# Mutating a nanobody against a MaoC-like domain-containing protein

The surface this nanobody covers on its target, a MaoC-like domain-containing protein from Hyphomicrobiales, spans a largely hydrophobic helical patch, the end of a strand and nearby loops. All structures and outcomes here are model predictions, untested by experiment.

Target sequence: MSGEIKIGDKLPETVIGPFDAEALARYAEVSGDDNPLHLDDALAARIGLAAPPVHGMKLLAAFEPMLKGWRKDLRLVGLSAKFIQPILRGETVTLSGRVLRASDDEVFVRLFAHGAARTPGVIGEATLRRGTRS

Starting nanobody: QVQLQESGGGLVQAGGSLRLSCAASGITSSNNVMAWYRQTPGKQRERIAIIFPEGYSTYVDSVKGRFTISRDDAKNTMYLQMNSLIPEDTAVYYCNLIRVDKKGLDDFWGRGTQVTVSS

Co-folded model of the target and the binder:
């Protein structure tokens, strides 16, 4: 009875970060993405950014805990994103989403990550399925 | 050795479109930041668009909505689609690549391509 999901339903917003330099350095070590773009203030300044940008894949991965917190009865089976503009170290990140399609066994959602800018830095899509019954 | 070669410049009437290309050779990774700059006589080069390895892009206000930067890492080529051109867009356009590794930063520049927008 409870748990019906409808087209247009908004997912609860989740706030993450802000991320500091140590957080980005740890992500670089664990992920293997040690591109100095995310770590070097002088490089960021040289290319016109106020701070190094947060790794795009770190932001994409953050949608998974948000989705688990929304519906524990759904299993994430697909997750993709388009990276639009940088979200910078030190920015508070707001994750949000809405249901685009829902059927008996599948839910498709549109996801957003916003930093300080009005337009999203990341636009994502996720496909979820109800848990397997045994 | 990294080399950059621009193409696609030329003469175009106001309101028209051009697509610039920047082919990079000597590149072994896609972790580079690439940008388009332009320069009018007597002025410093102005960075107008940047594209990041992940696909993020940024633009100066004067070109937002009219220009689109893109990259094709399989071809090591960056593009600038320029629409709704105005005479103020007349400039030499330069391709820039910033290669970043643990040893430091290297800048690479193309020779430039002239864009002339007639009124």
């Amino acid at each position: 009875m409870s748990g019906e999901i409808k087209i247009g339903d908004k997912l609860p917003e989740t706030v993450i970060g802000p991320f500091d330099a140590e957080a980005l350095a740890r992500y670089a070590e664990v992920s293997g993405d040690d591109n100095p773009l995310h770590l070097d203030d002088a490089l960021a300044a040289r290319i016109g950014l106020a701070a190094p940008p947060v790794h795009g894949m770190k932001l994409l991965a953050a949608f998974e805990p948000m989705l688990k917190g929304w519906r524990k009865d759904l299993r994430l089976v697909g997750l993709s994103a388009k990276f639009i503009q940088p979200i910078l170290r030190g920015e508070t990140v707001t994750l949000s989403g809405r249901v685009l399609r829902a059927s008996d066994d599948e839910v498709f959602v549109r996801l957003f990550a916003h930093g300080a800018a009005r337009t999203p830095g990341v636009i994502g899509e996720a496909t979820l399925r109800r848990g397997t019954r045994s | 050795q990294v080399q950059l070669q621009e193409s696609g410049g030329g003469l175009v009437q106001a309101g028209g479109s051009l697509r610039l290309s920047c082919a990079a050779s000597g590149i072994t990774s896609s972790n580079n930041v690439m940008a388009w700059y332009r320069q009018t006589p007597g002025k410093q080069r102005e960075r107008i668009a940047i594209i990041f390895p992940e696909g993020y892009s940024t633009y100066v206000d004067s070109v937002k909505g009219r220009f689109t930067i893109s990259r094709d890492d399989a071809k090591n080529t960056m593009y600038l689609q320029m629409n709704s051109l105005i005479p103020e867009d007349t400039a030499v356009y330069y391709c820039n690549l910033i290669r970043v590794d643990k040893k430091g930063l290297d800048d690479f520049w193309g020779r430039g391509t002239q864009v002339t927008v007639s009124s």

Residues are numbered sequentially along each chain, not by an antibody scheme. The binder's CDR2 loop lies against target L37, I47, L49, G56 and F83 to P86, while its CDR3 loop reaches target P36, L43 and R46. Each trial mutates the baseline, meaning the best design so far, and is compared with it.

## F to Q at position 52, E to L at 54, V to M at 100

What happens when these binder residues change together?

Predicted binding is far weaker, and the starting design stays. Originally, binder F52 rests on target L37, I47, L49 and P86, binder E54 hydrogen-bonds to the backbone of target G56, and binder V100 meets target P36 and L43. The mutant cannot be placed reliably, and no single mutation can be blamed.

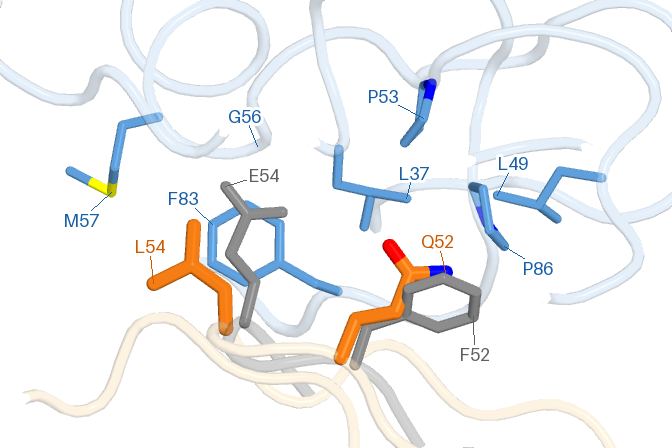
E to L at position 54 and F to Q at 52 near target L37, L49, G56 and F83, with old side chains gray, new ones orange and target residues blue. In every panel, a dashed line is a polar contact in that particular model; the text goes by what most predictions agree on, which may be fewer bonds.

## G to D at position 55

Can an aspartate replace this CDR2 glycine?

Predicted affinity falls, so glycine remains. Both residues only graze target F83, leaving the loss unexplained by contacts.

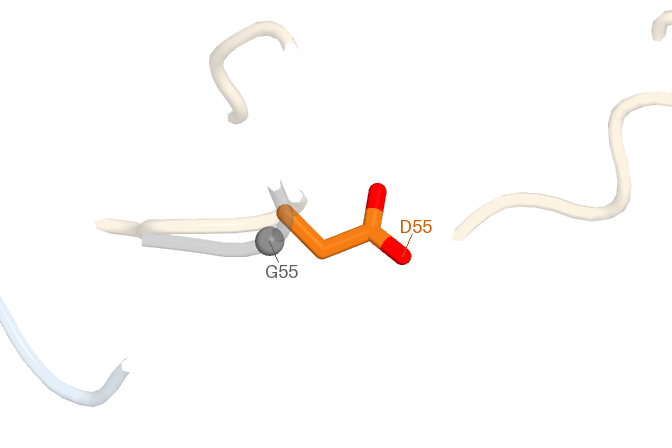
G to D at position 55, with no target residue close enough to draw.

## T to I at position 58

What does isoleucine do at the end of CDR2?

Computed binding goes up, and I58 joins the baseline. Both side chains lie against target P86. Isoleucine keeps threonine's branched shape but is all hydrocarbon, which probably suits the nonpolar proline ring better.

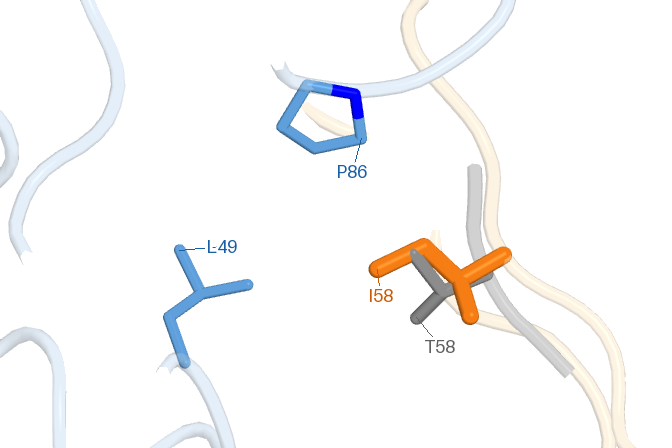
T to I at position 58, beside target L49 and P86.

## E to Y at position 54

How does an aromatic ring fare in place of this glutamate?

Predicted affinity falls sharply, and the mutation is dropped. Binder E54 sits near the like charge of target D33, but it hydrogen-bonds to the target's G56 backbone and leans on its F83. Tyrosine leaves the binder without a dependable modelled position, perhaps because the ring is too bulky here.

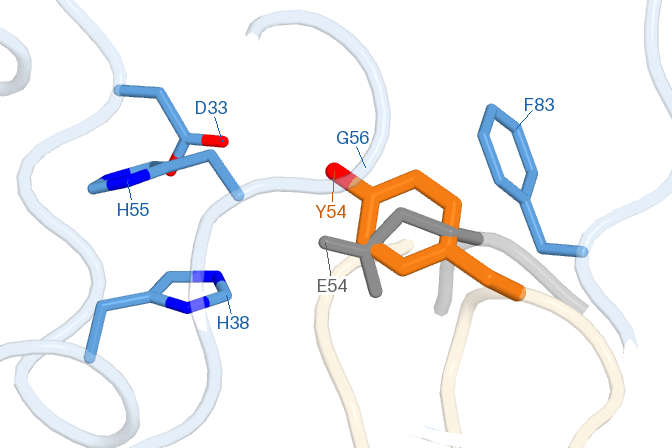
E to Y at position 54, among target D33, H38, H55, G56 and F83.

## E to Q at position 54

And glutamine, similar in shape but uncharged?

Predicted binding is weaker, so E54 stays. Glutamine only brushes target D33, H38, G56, M57 and F83, and the hydrogen bond is gone. Removing the like charge apparently does not make up for the looser fit.

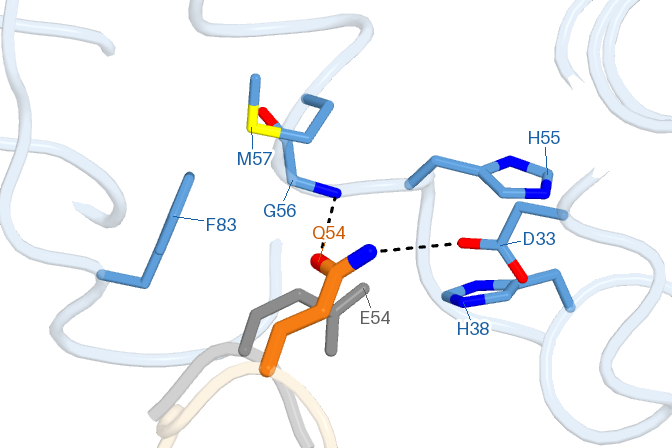
E to Q at position 54, among target D33, H38, G56, M57 and F83.

## L to V at position 105

Does shortening this CDR3 side chain matter?

Computed binding is about the same, and the baseline keeps leucine. Valine reaches target L43 and R46 just as leucine does, so the smaller hydrocarbon seems to do a similar job.

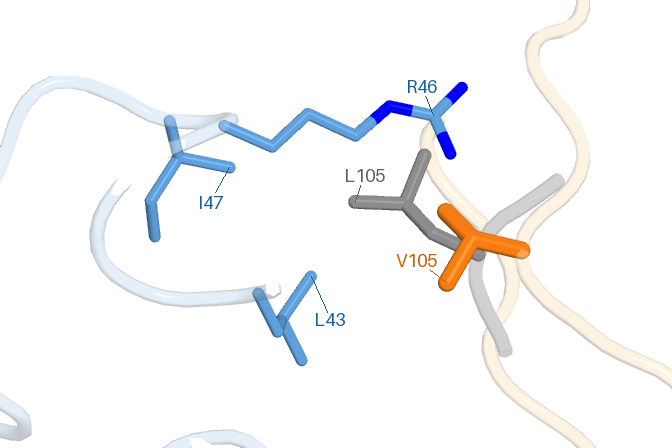
L to V at position 105, with target L43, R46 and I47.

## P to R at position 53

What follows from trading a rigid proline for a long, charged arginine?

Predicted affinity hardly moves, and proline is retained. In this baseline, binder P53 only skims target N35, and arginine finds no lasting partner, so little contact is lost or gained.

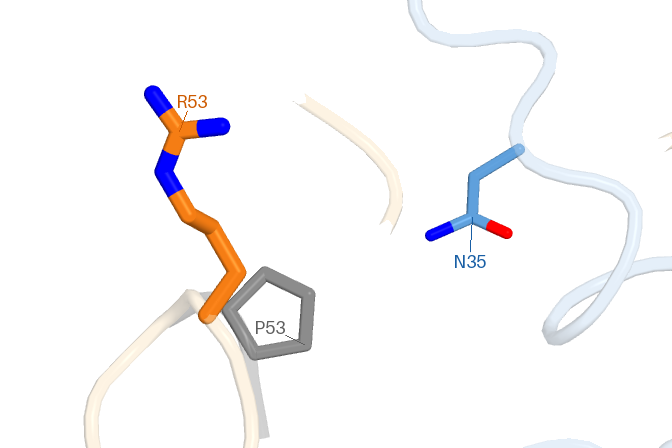
P to R at position 53, near target N35.

## G to A at position 55

What if this glycine gains just a methyl group?

Computed binding goes down, and glycine again stays. The faint contact with target F83 is unchanged. Since both alanine and aspartate lose ground, the loop may need a backbone conformation that glycine adopts most easily.

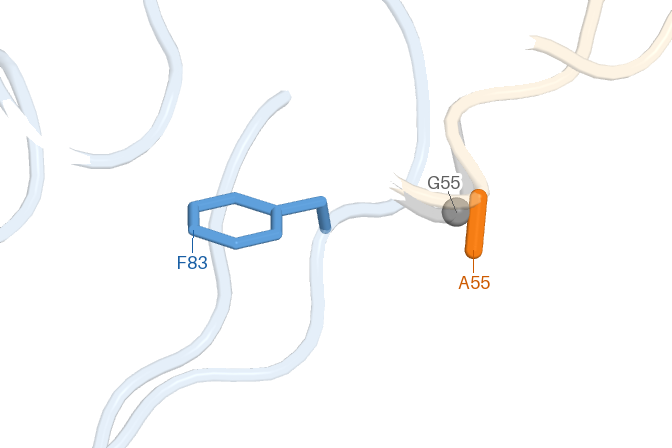
G to A at position 55, near target F83.

## Y to A at position 56

What comes of trimming this tyrosine to alanine?

Predicted binding is stronger, and A56 is carried forward. The tyrosine spreads over target G56 and F83 to P86. Alanine still touches target F83, Q85 and P86, and its backbone now hydrogen-bonds to that of F83. The small side chain plausibly lets the two main chains draw closer.

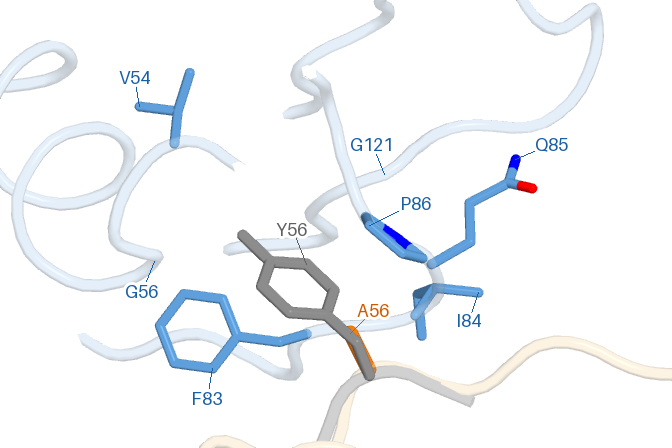
Y to A at position 56, with target G56, F83, I84, Q85 and P86.

## L to F at position 105

How does phenylalanine compare with leucine here?

Predicted affinity rises, making F105 part of the baseline. The ring keeps the contacts with target L43 and R46 and adds target A42. Elsewhere, binder I50 now meets target I47, and binder I98 meets target R46. A broader nonpolar face likely covers this helix better.

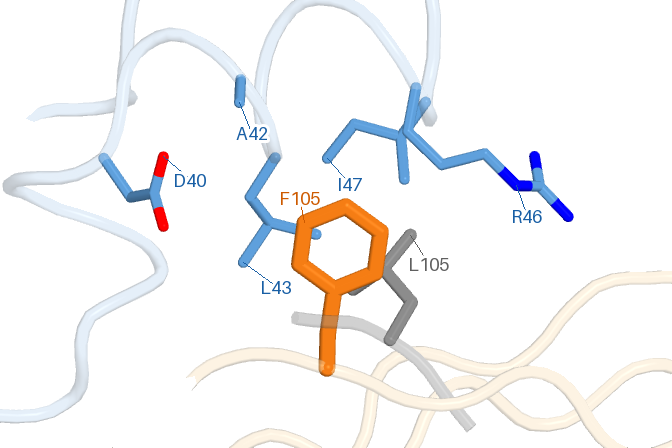
L to F at position 105, against target A42, L43, R46 and I47.

## S to I at position 29, S to R at 30, G to P at 104

What is the effect of mutating CDR1 and CDR3 at these sites?

Computed binding goes up, and all three mutations are kept. None of these residues holds a steady contact with the target, before or after. Around them, binder V100 gains target L37, while binder F105 gains target P36 and a backbone hydrogen bond to target R46. Binder N31, I50 and I98 lose their packing against target N35, I47 and R46, respectively.

The effect seems indirect, perhaps a change in loop shape, and cannot be credited to any one mutation.

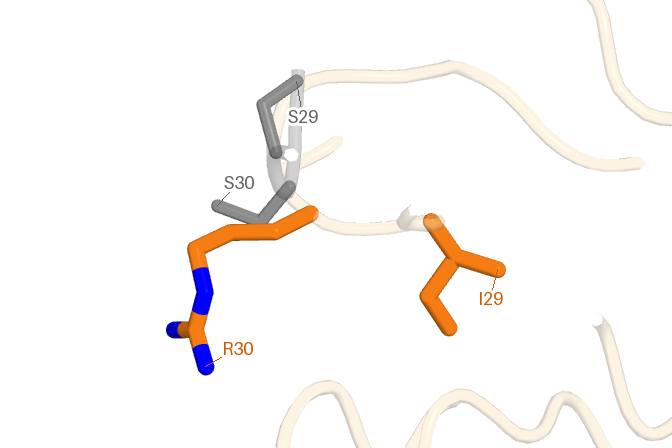
S to I at position 29 and S to R at 30, with the old binder laid onto the new pose and no target residue close enough to draw.

## E to V at position 54

What about a short, branched hydrocarbon at this site?

Predicted binding is essentially unchanged, and E54 remains. Glutamate by now hydrogen-bonds to the backbones of target G56 and M57, whereas valine keeps only the packing against target F83. Shedding the like charge near target D33 while holding that packing may offset the lost bonds. Glutamine barely reaches F83, although its trial uses an earlier baseline.

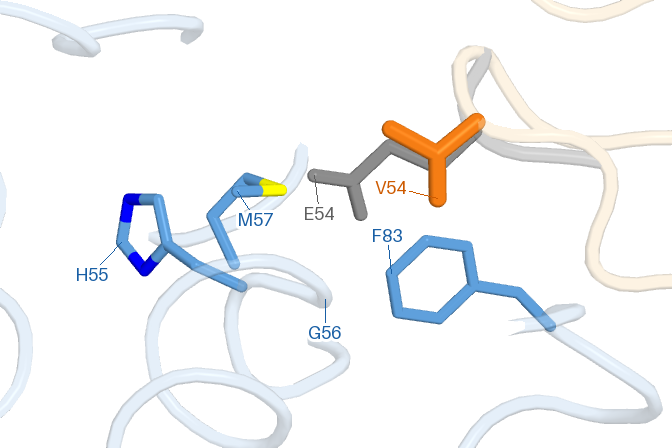
E to V at position 54, with target H55, G56, M57 and F83.

## D to E at position 107

Does the length of this acidic side chain matter?

Predicted affinity holds about level, so aspartate stays. Either residue forms a salt bridge with target R46, whose flexible side chain presumably accommodates both lengths.

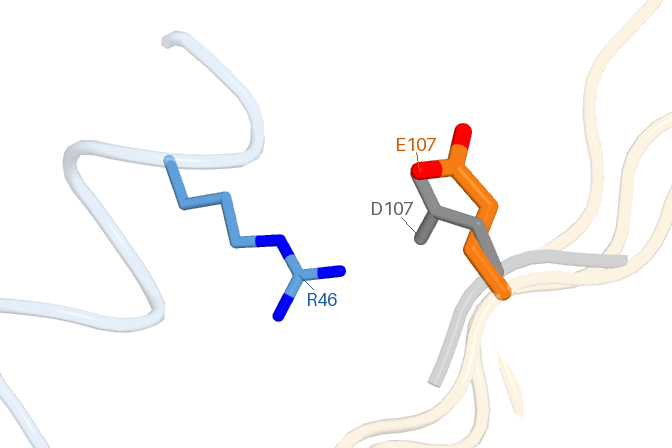
D to E at position 107, beside target R46.

## N to Y at position 31, D to Y at 106, D to G at 107

What if two CDR3 acids are replaced along with a CDR1 asparagine?

Computed binding shows little change, and the baseline stands. Binder position 31 keeps its backbone hydrogen bond to target N35, and position 106 still just brushes target R46. Binder G107 loses the salt bridge to that arginine, while binder F105 gains contact with target D40. The bridge may be dispensable, or the other mutations may mask its loss.

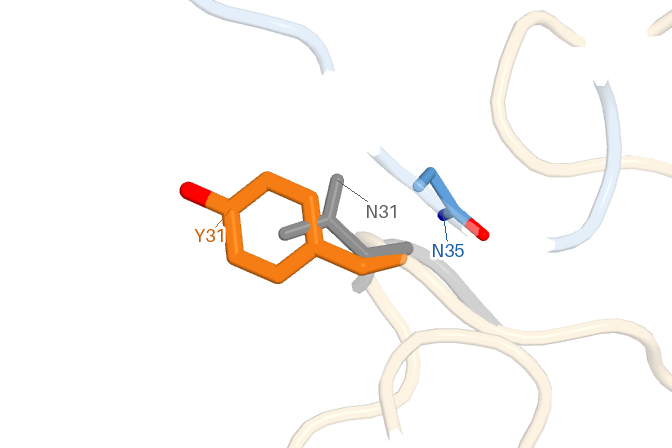
N to Y at position 31, beside target N35.

## A to L at position 56

How does leucine, between alanine and tyrosine in size, fare here?

Predicted binding is much weaker, so alanine stays. Leucine touches target F83 to P86, adding I84, but the backbone hydrogen bond to F83 disappears. Binder F52 also loses target P86, and binder E54 loses its packing against target G56 and its bond to target M57. Like tyrosine, leucine may hold the main chains apart.

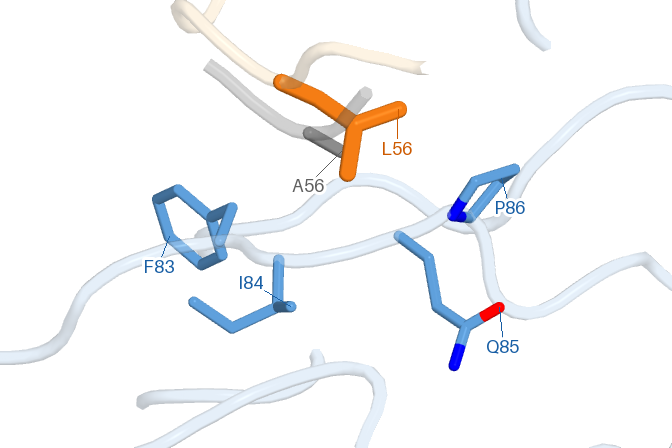
A to L at position 56, with target F83, I84, Q85 and P86.

## The resulting design

Which design comes out best?

It carries I29, R30, A56, I58, P104 and F105, and its predicted binding is far stronger than the starting nanobody's.

Final sequence: QVQLQESGGGLVQAGGSLRLSCAASGITIRNNVMAWYRQTPGKQRERIAIIFPEGASIYVDSVKGRFTISRDDAKNTMYLQMNSLIPEDTAVYYCNLIRVDKKPFDDFWGRGTQVTVSS

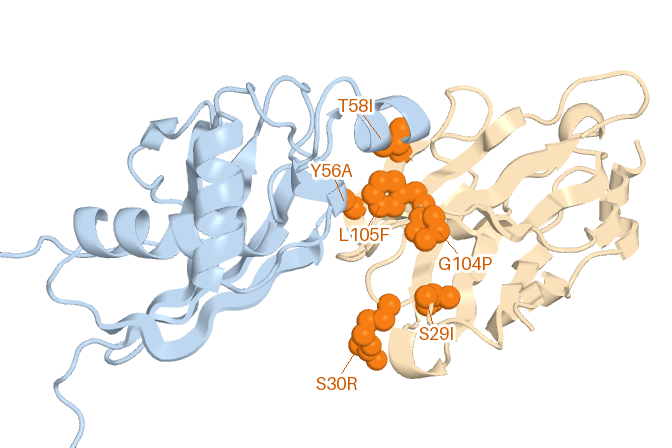
The whole final complex, with the target pale blue, the binder pale orange and side chains that differ from the start as orange spheres.

## What does this target want from a binder?

The predictions favor a CDR2 whose backbone pairs with target F83 and I84 through binder A56 and S57. They prefer a small side chain at binder position 56, glycine at 55 and nonpolar isoleucine at 58, against target P86. Binder F52 covers target L37, I47, L49 and P86, though no trial changes it alone. At binder position 54, glutamate and valine do about equally well.

On the helical patch, they favor an aromatic ring at binder position 105, over target P36 and L43, with binder V100 supplying further nonpolar contact. Either acid at binder position 107 can pair with target R46, though that bridge may not be essential. Binder I29, R30 and P104 are supported only as a set.

The predictions argue against bulk at binder position 56, alanine or aspartate at 55, and tyrosine or glutamine at 54.